User: The target is a bacterial ester cyclase: MTPEEENLGNRSHKEWLEGHNPDIVDEIYAEDCVIYGNHMPRAIRFGREGFKAYGAGLYTAFPDMKIHHDMVVTEEDGQYQMVFWTFTGTHLGPMGQIPPTGRKVSMSGIDVFRVADGEIKELYLAQDALGLMQQLGVIPG
The starting design is a 64-residue minibinder: KTFVEIFGMAIDFFKEQAKKIEVYLETFGDLISNFIFDDLAATKNDWRRTAKRLEKIHAELAAK

Predicted starting complex, target first:
């Protein structure tokens, strides 16, 4: 993995999501990229446009969102990079049918990127989505 | 820890989050499943397929 390729995940978090700039997706994700995630609607798991919609949902709901990198592990002479992260934000915009709650949240997650030919080909995304919903006060617990 | 060992930890986190949601829904019913998960049955099948895919990748990495 080249140094530029090792920076694609960071660009995804800082330039696209924290920067509210969906054009970054076209620069760093493959046209046929596949996103695998436990909590994602089935319709957004394929392609750039689905993932742009997912990201816009995040920074609409959490305009001050930050993704803090707790650990970054890159496969030596390989295609995989793991990013262990902590998401923070304030729920200041609508999130689907959930109106803004004004609550501050912190959520742990992991991205596993498969990178080839200067592009992200696959993303495996796991996060504490249940914990997030509980912090927002929209479900019991 | 090696890359392969840390990848195993990532898989464990993935499985843990999926299981937490399944147990929660069994305990409190289907409160907001359609809001969070477009189709719970399809989502559970996707969780199984994704876990299998990650395990296969893990095994390939370990074999290098």
């Amino acid at each position: 993995m080249t140094p530029e390729e090792e920076n694609l995940g960071n660009r995804s978090h800082k330039e696209w999501l924290e920067g509210h700039n969906p054009d970054i997706v076209d620069e760093i994700y493959a046209e046929d990229c596949v996103i695998y995630g436990n909590h994602m609607p089935r319709a957004i798991r394929f392609g750039r446009e689905g993932f742009k919609a997912y990201g816009a949902g995040l920074y609409t709901a959490f305009p001050d969102m930050k993704i803090h990198h707790d650990m970054v592990v890159t496969e030596e002479d390989g295609q995989y990079q793991m990013v262990f992260w902590t998401f923070t934000g304030t729920h200041l915009g609508p999130m689907g049918q959930i109106p803004p709650t004004g609550r501050k949240v912190s959520m742990s997650g992991i991205d596993v990127f498969r990178v080839a030919d200067g592009e992200i080909k696959e993303l495996y995304l796991a996060q504490d989505a249940l914990g997030l919903m509980q912090q927002l006060g929209v479900i019991p617990g | 820890k090696t890359f392969v060992e840390i990848f195993g930890m990532a898989i464990d986190f993935f499985k843990e989050q999926a299981k937490k949601i399944e147990v929660y829904l069994e305990t409190f019913g289907d409160l907001i499943s359609n809001f969070i998960f477009d189709d719970l049955a399809a989502t559970k099948n996707d969780w199984r397929r994704t876990a299998k895919r990650l395990e296969k990748i893990h095994a390939e990495l370990a074999a290098k």
How does it sit on the target?

Model: It uses two helices. On the first, F3, I6, F7, A10 and F13 lie against the target's strands, and F14 meets target N38 and A126. Further along, K20 forms a salt bridge with target D128, while Y24 and F28 reach target P140. The second helix sets W47 against target N38, and R53, L54 and I57 against target Y124. All structures and outcomes here are computed predictions, not measurements.

User: Does the F14→N candidate retain, exceed or fall short of the starting design's binding?

Model: It is predicted to fall far short. In the middle of the first helix, F14 rests on target N38 and A126. With asparagine there, no reliable placement of the binder emerges, so new contacts cannot be described. A short polar side chain may be unable to fill the ring's space. The starting design remains the best design so far.

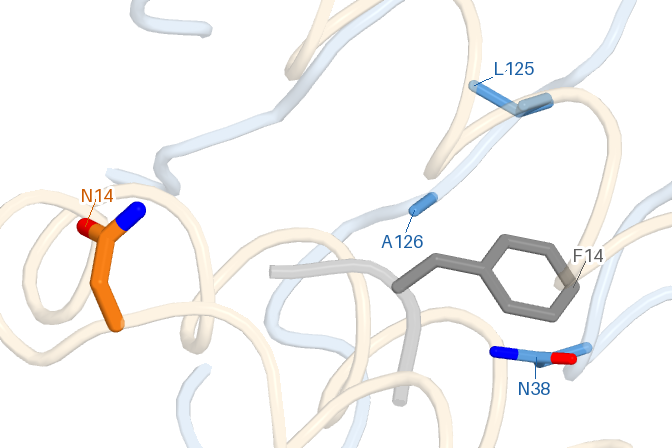
F14→N near target N38, L125 and A126, with the variant overlaid on the earlier pose, the old side chain gray, the new one orange and target residues blue. The close-ups each come from a single predicted structure, whose polar contacts are dashed; the text follows the consensus of the predictions, so the two can differ.

User: Do A10→S and K20→D together improve, impair or maintain binding?

Model: They likely impair it. Both are on the first helix. S10 touches target I110 just as alanine does, but D20 loses the salt bridge to target D128 and only grazes target L130. Putting an acid near another acid is a plausible cause, though the two mutations are not tested separately.

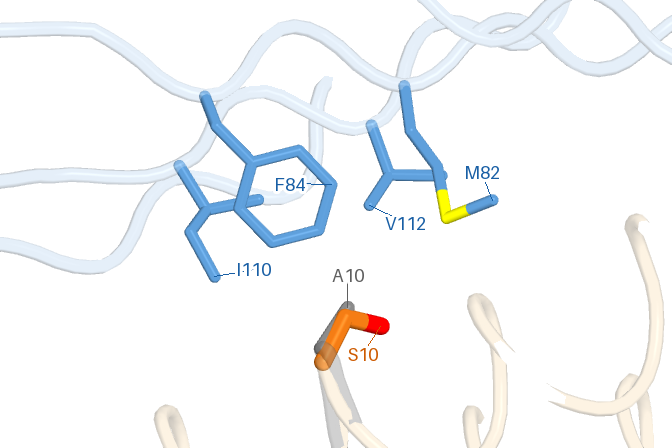
A10→S with target M82, F84, I110 and V112.

User: With A18→L and I32→S, does the binder gain or lose affinity?

Model: Neither; predicted affinity is conserved. A18, on the first helix, only brushes target N38, and leucine finds no stable contact. In the connecting loop, serine gives up the contact I32 has with target I139, which appears dispensable here. Neither mutation is kept.

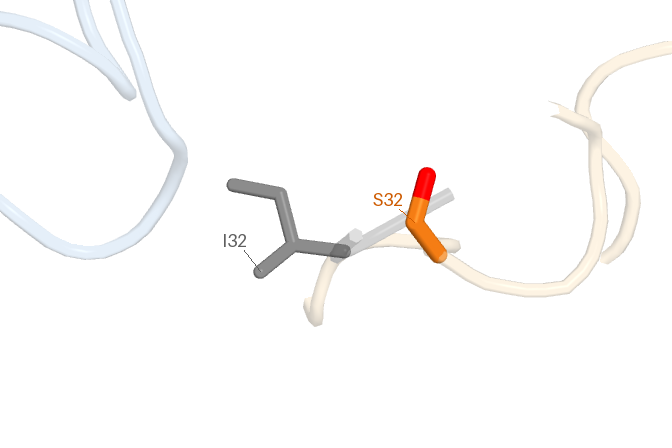
I32→S, with the old binder overlaid on the new pose and no target residue near enough to draw.

User: Is L54→F an improvement over the best design so far?

Model: No, it is a predicted step backward. L54, on the second helix, lies against target Y124. Phenylalanine keeps that contact and also reaches target V112, so lost contacts do not explain the result. The rigid ring may simply fit less comfortably than leucine.

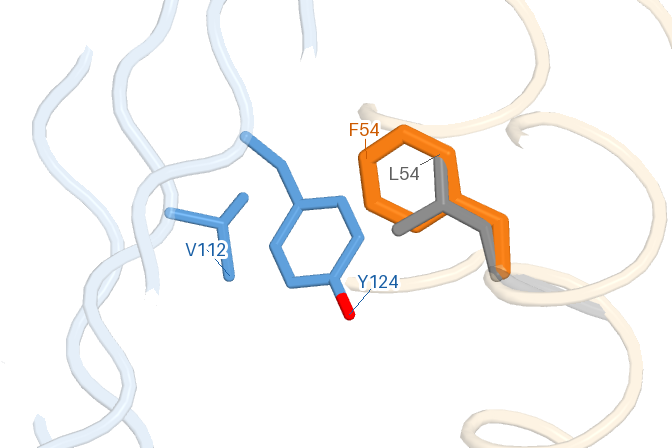
L54→F with target V112 and Y124.

User: What does F7→Q do to recognition of the target?

Model: Predicted recognition looks essentially the same. F7, early in the first helix, touches target M82 and V112, whereas glutamine reaches only M82. Nearby, binder M9 picks up target F84, which may compensate. The ring seems optional, but the mutation is not adopted.

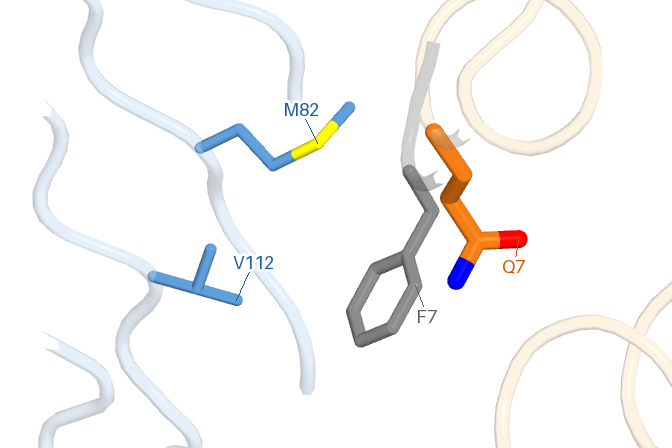
F7→Q with target M82 and V112.

User: Is the F14→T candidate predicted to be the better binder?

Model: No, it is predicted to be far worse. The ring that meets target N38 and A126 is gone, and as with asparagine, the binder has no dependable pose. Threonine is short too, and its branching near the backbone suits helices poorly.

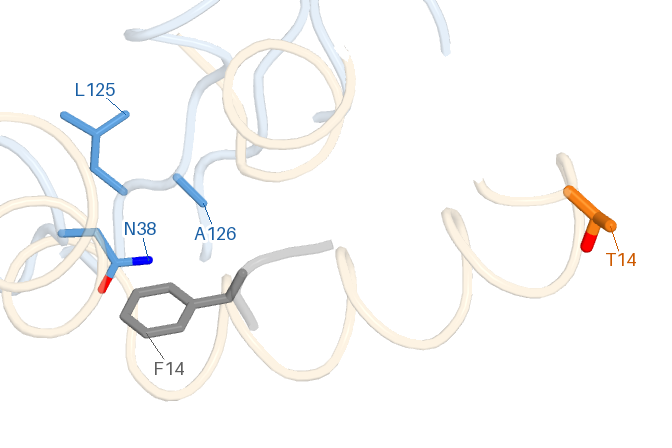
F14→T overlaid on the earlier pose, with target N38, L125 and A126.

User: How does I32→L measure up to the best design so far?

Model: It retains the predicted binding. Either side chain leans from the binder's loop onto target I139. They are equally large and nonpolar, and the difference in branching seems unimportant. I32 stays.

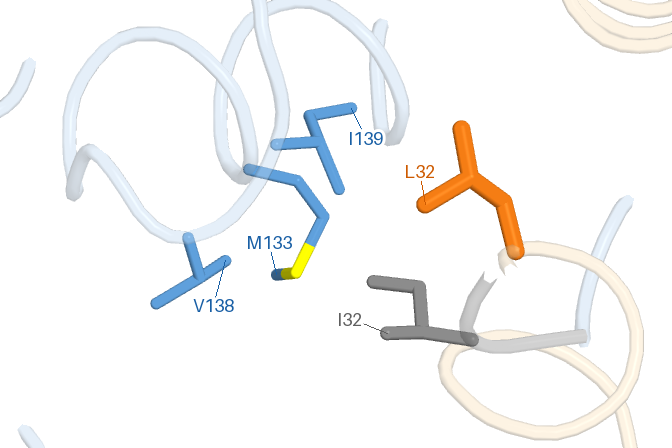
I32→L with target M133, V138 and I139.

User: What should I expect from I36→L with W47→Q?

Model: They likely maintain binding. On the second helix, L36 takes over isoleucine's contact with target M133. Q47 still touches target N38 but lacks tryptophan's hydrogen bond to its backbone. A new salt bridge from binder D38 to target R45 may offset that. The pair is not carried forward.

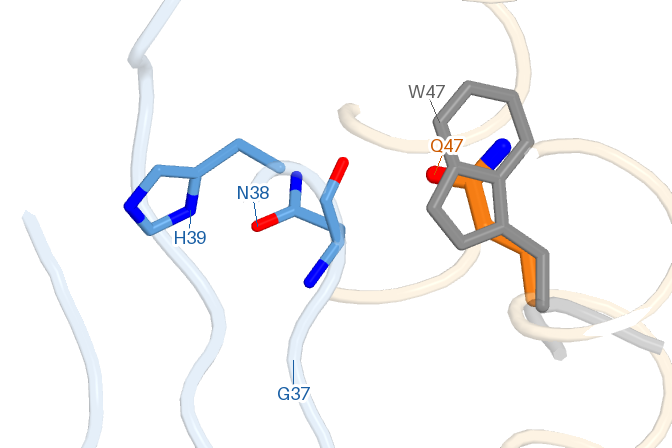
W47→Q with target G37, N38 and H39.

User: Does F14→Q gain or lose affinity?

Model: Neither; affinity is predicted to hold. Glutamine drops phenylalanine's contact with target N38 but still reaches target A126. It is only one methylene longer than asparagine, which suggests that reach matters more here than aromatic character. F14 remains in place.

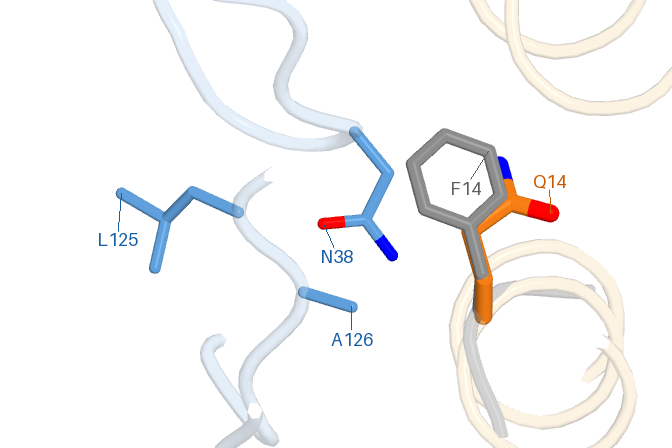
F14→Q with target N38, L125 and A126.

User: Would F3→Y with Q17→R be an improvement?

Model: No, the prediction is a step backward. At the start of the first helix, Y3 keeps phenylalanine's contacts with target V73, T74, E75 and M82, and trades packing on target Y80 for a hydrogen bond to its backbone. R17 touches target Q127 and D128, as glutamine does. So little changes that the contacts do not explain the decline, and neither mutation can be singled out.

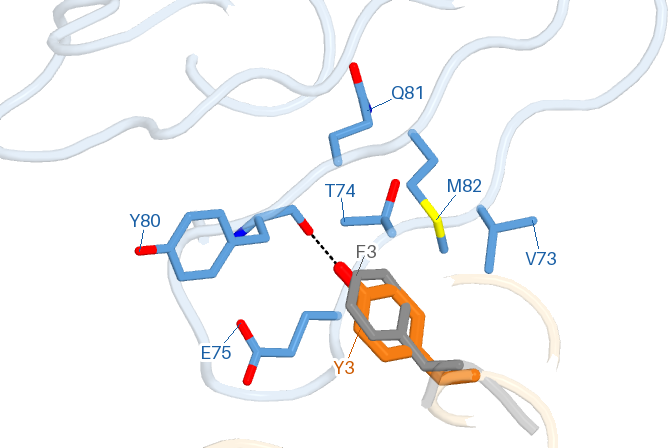
F3→Y with target V73, T74, E75, Y80, Q81 and M82.

User: How does I6→R affect recognition?

Model: Recognition is predicted to improve. On the first helix, I6 sits against target V73, M82 and F84. Arginine keeps V73, leaves the other two and reaches target M71. It forms no salt bridge, so its long hydrocarbon stem may be what fits this nonpolar patch. Elsewhere, binder F7, F28 and L40 gain contacts with target Y80, G141 and L130 respectively, hinting that the whole binder settles differently. This becomes the best design so far.

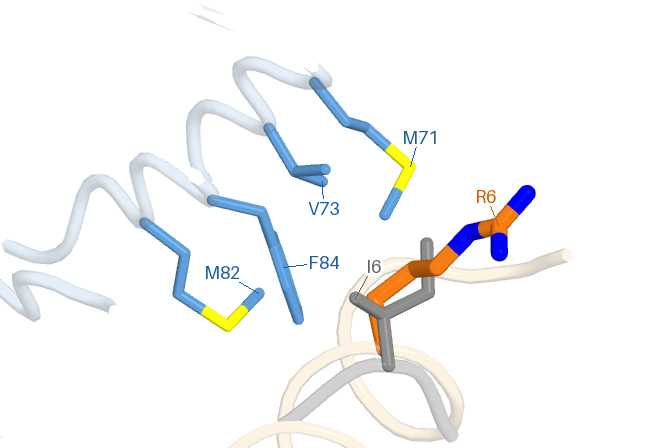
I6→R with target M71, V73, M82 and F84.

User: With R6 in place, is F3→L predicted to bind better?

Model: No, it is predicted to be comparable. Leucine covers the same target residues as phenylalanine: V73, T74, E75, Y80 and M82. A sizeable nonpolar side chain appears sufficient, with or without a ring. F3 is retained.

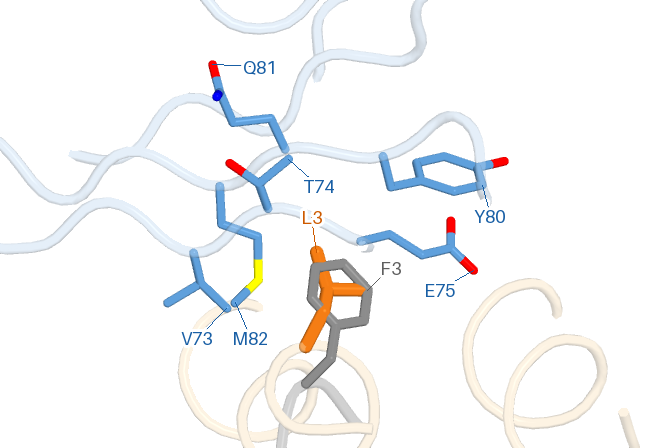
F3→L with target V73, T74, E75, Y80, Q81 and M82.

User: Does F35→E with W47→Y match, beat or trail the best design so far?

Model: It beats it in predicted binding. Both positions are on the second helix, where residue 35 hardly meets target Q97 before or after. In the R6 design, W47 packs against target G37, A126 and Q127 and hydrogen-bonds to the backbone of target G37 and L125. Y47 packs against target G37, N38 and A126, with hydrogen bonds to N38 and the Q127 backbone. Binder A42 and D46 also gain contact with target H39. A slimmer ring with a hydroxyl may suit this partly polar spot, but the credit belongs to the pair. Both join R6 in the best design so far.

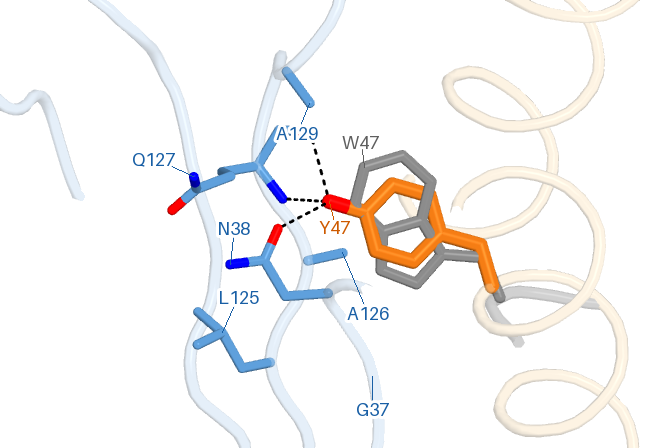
W47→Y with target G37, N38, L125, A126, Q127 and A129.

User: Does L61→V help or hurt binding?

Model: It likely leaves binding unchanged. Near the end of the second helix, L61 skims target E75 and Y80, while valine packs against Y80. This looks like a peripheral contact, and L61 stays.

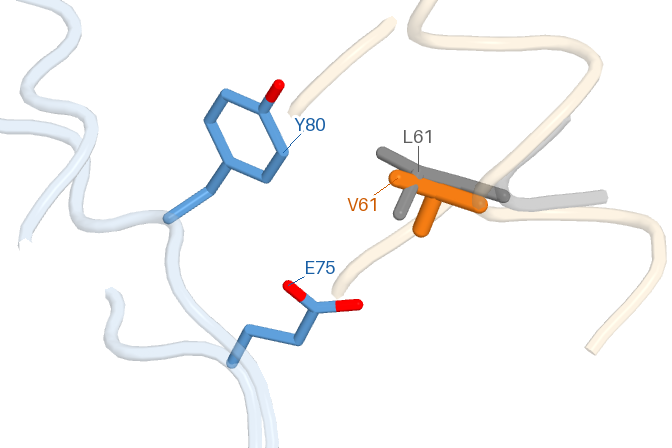
L61→V with target E75 and Y80.

User: What happens to affinity with F14→Y and Y24→T?

Model: The candidate loses predicted affinity. In the best design so far, F14 nestles against target I110, Y124, L125 and A126. Tyrosine hydrogen-bonds to the L125 backbone but loses I110 and Y124. Further along that helix, T24 keeps target L130 but gives up target I139 and P140, including a hydrogen bond to the P140 backbone. Both sites lose packing, so either could be responsible.

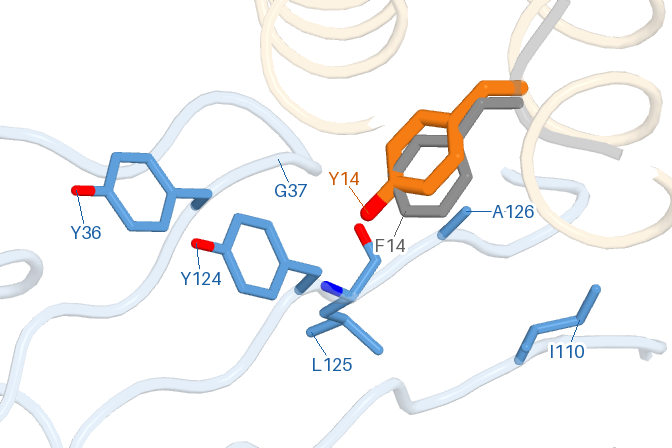
F14→Y with target Y36, G37, I110, Y124, L125 and A126.

User: Is F28→V an improvement?

Model: No, it is predicted to be on par. F28, late in the first helix, lies on P140 and G141 at the target's tail, while valine makes no lasting contact. That packing apparently contributes little, and the mutation is not kept.

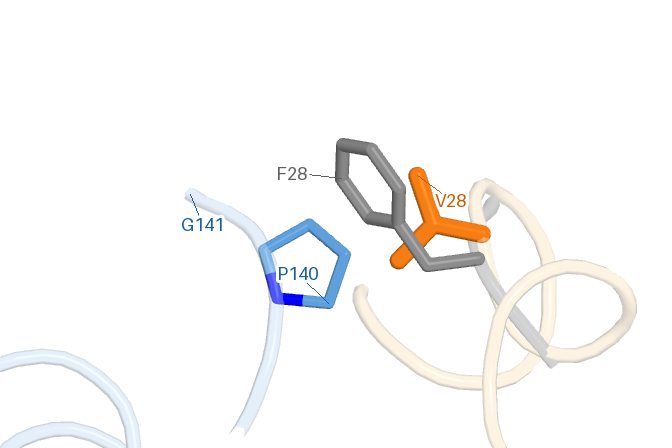
F28→V with target P140 and G141.

User: Which design is best overall?

Model: The one carrying I6→R, F35→E and W47→Y. Its predicted binding is far better than the starting design's, and its interface is modelled with confidence.
Its sequence is: KTFVERFGMAIDFFKEQAKKIEVYLETFGDLISNEIFDDLAATKNDYRRTAKRLEKIHAELAAK

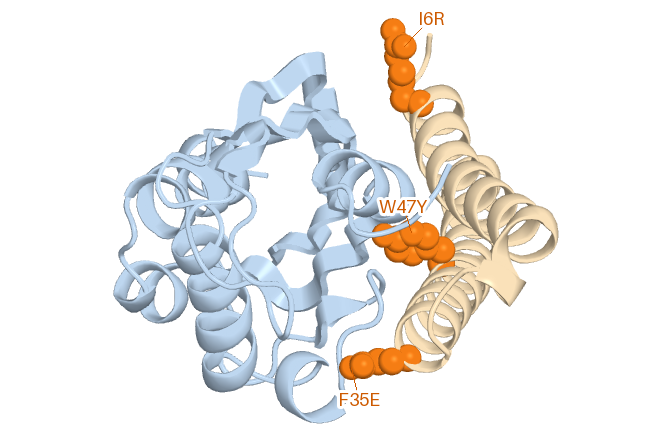
The final complex, with the target pale blue, the binder pale orange and side chains that differ from the start as orange spheres.

User: What does this target want from a binder?

Model: The predictions favor a helix that covers the target's strands with nonpolar surface. Binder position 14 is the most sensitive one tested and needs enough reach to meet target A126: phenylalanine or glutamine serves, while the shorter asparagine and threonine should be avoided. Position 3 takes phenylalanine or leucine, and position 6 favors arginine over isoleucine beside target M71 and V73. F13 has broad contacts around target I110 but is never varied.

On the second helix, the predictions favor Y47, introduced together with E35, hydrogen-bonding around target N38 and Q127. Against target Y124, they prefer leucine to phenylalanine at position 54. It seems prudent to keep K20 opposite target D128 and Y24 against target P140, although the evidence for each comes from paired mutations. Positions 7, 28, 32 and 61 tolerate the replacements tried. Throughout, the fit of a side chain appears to matter more than how many target residues it touches.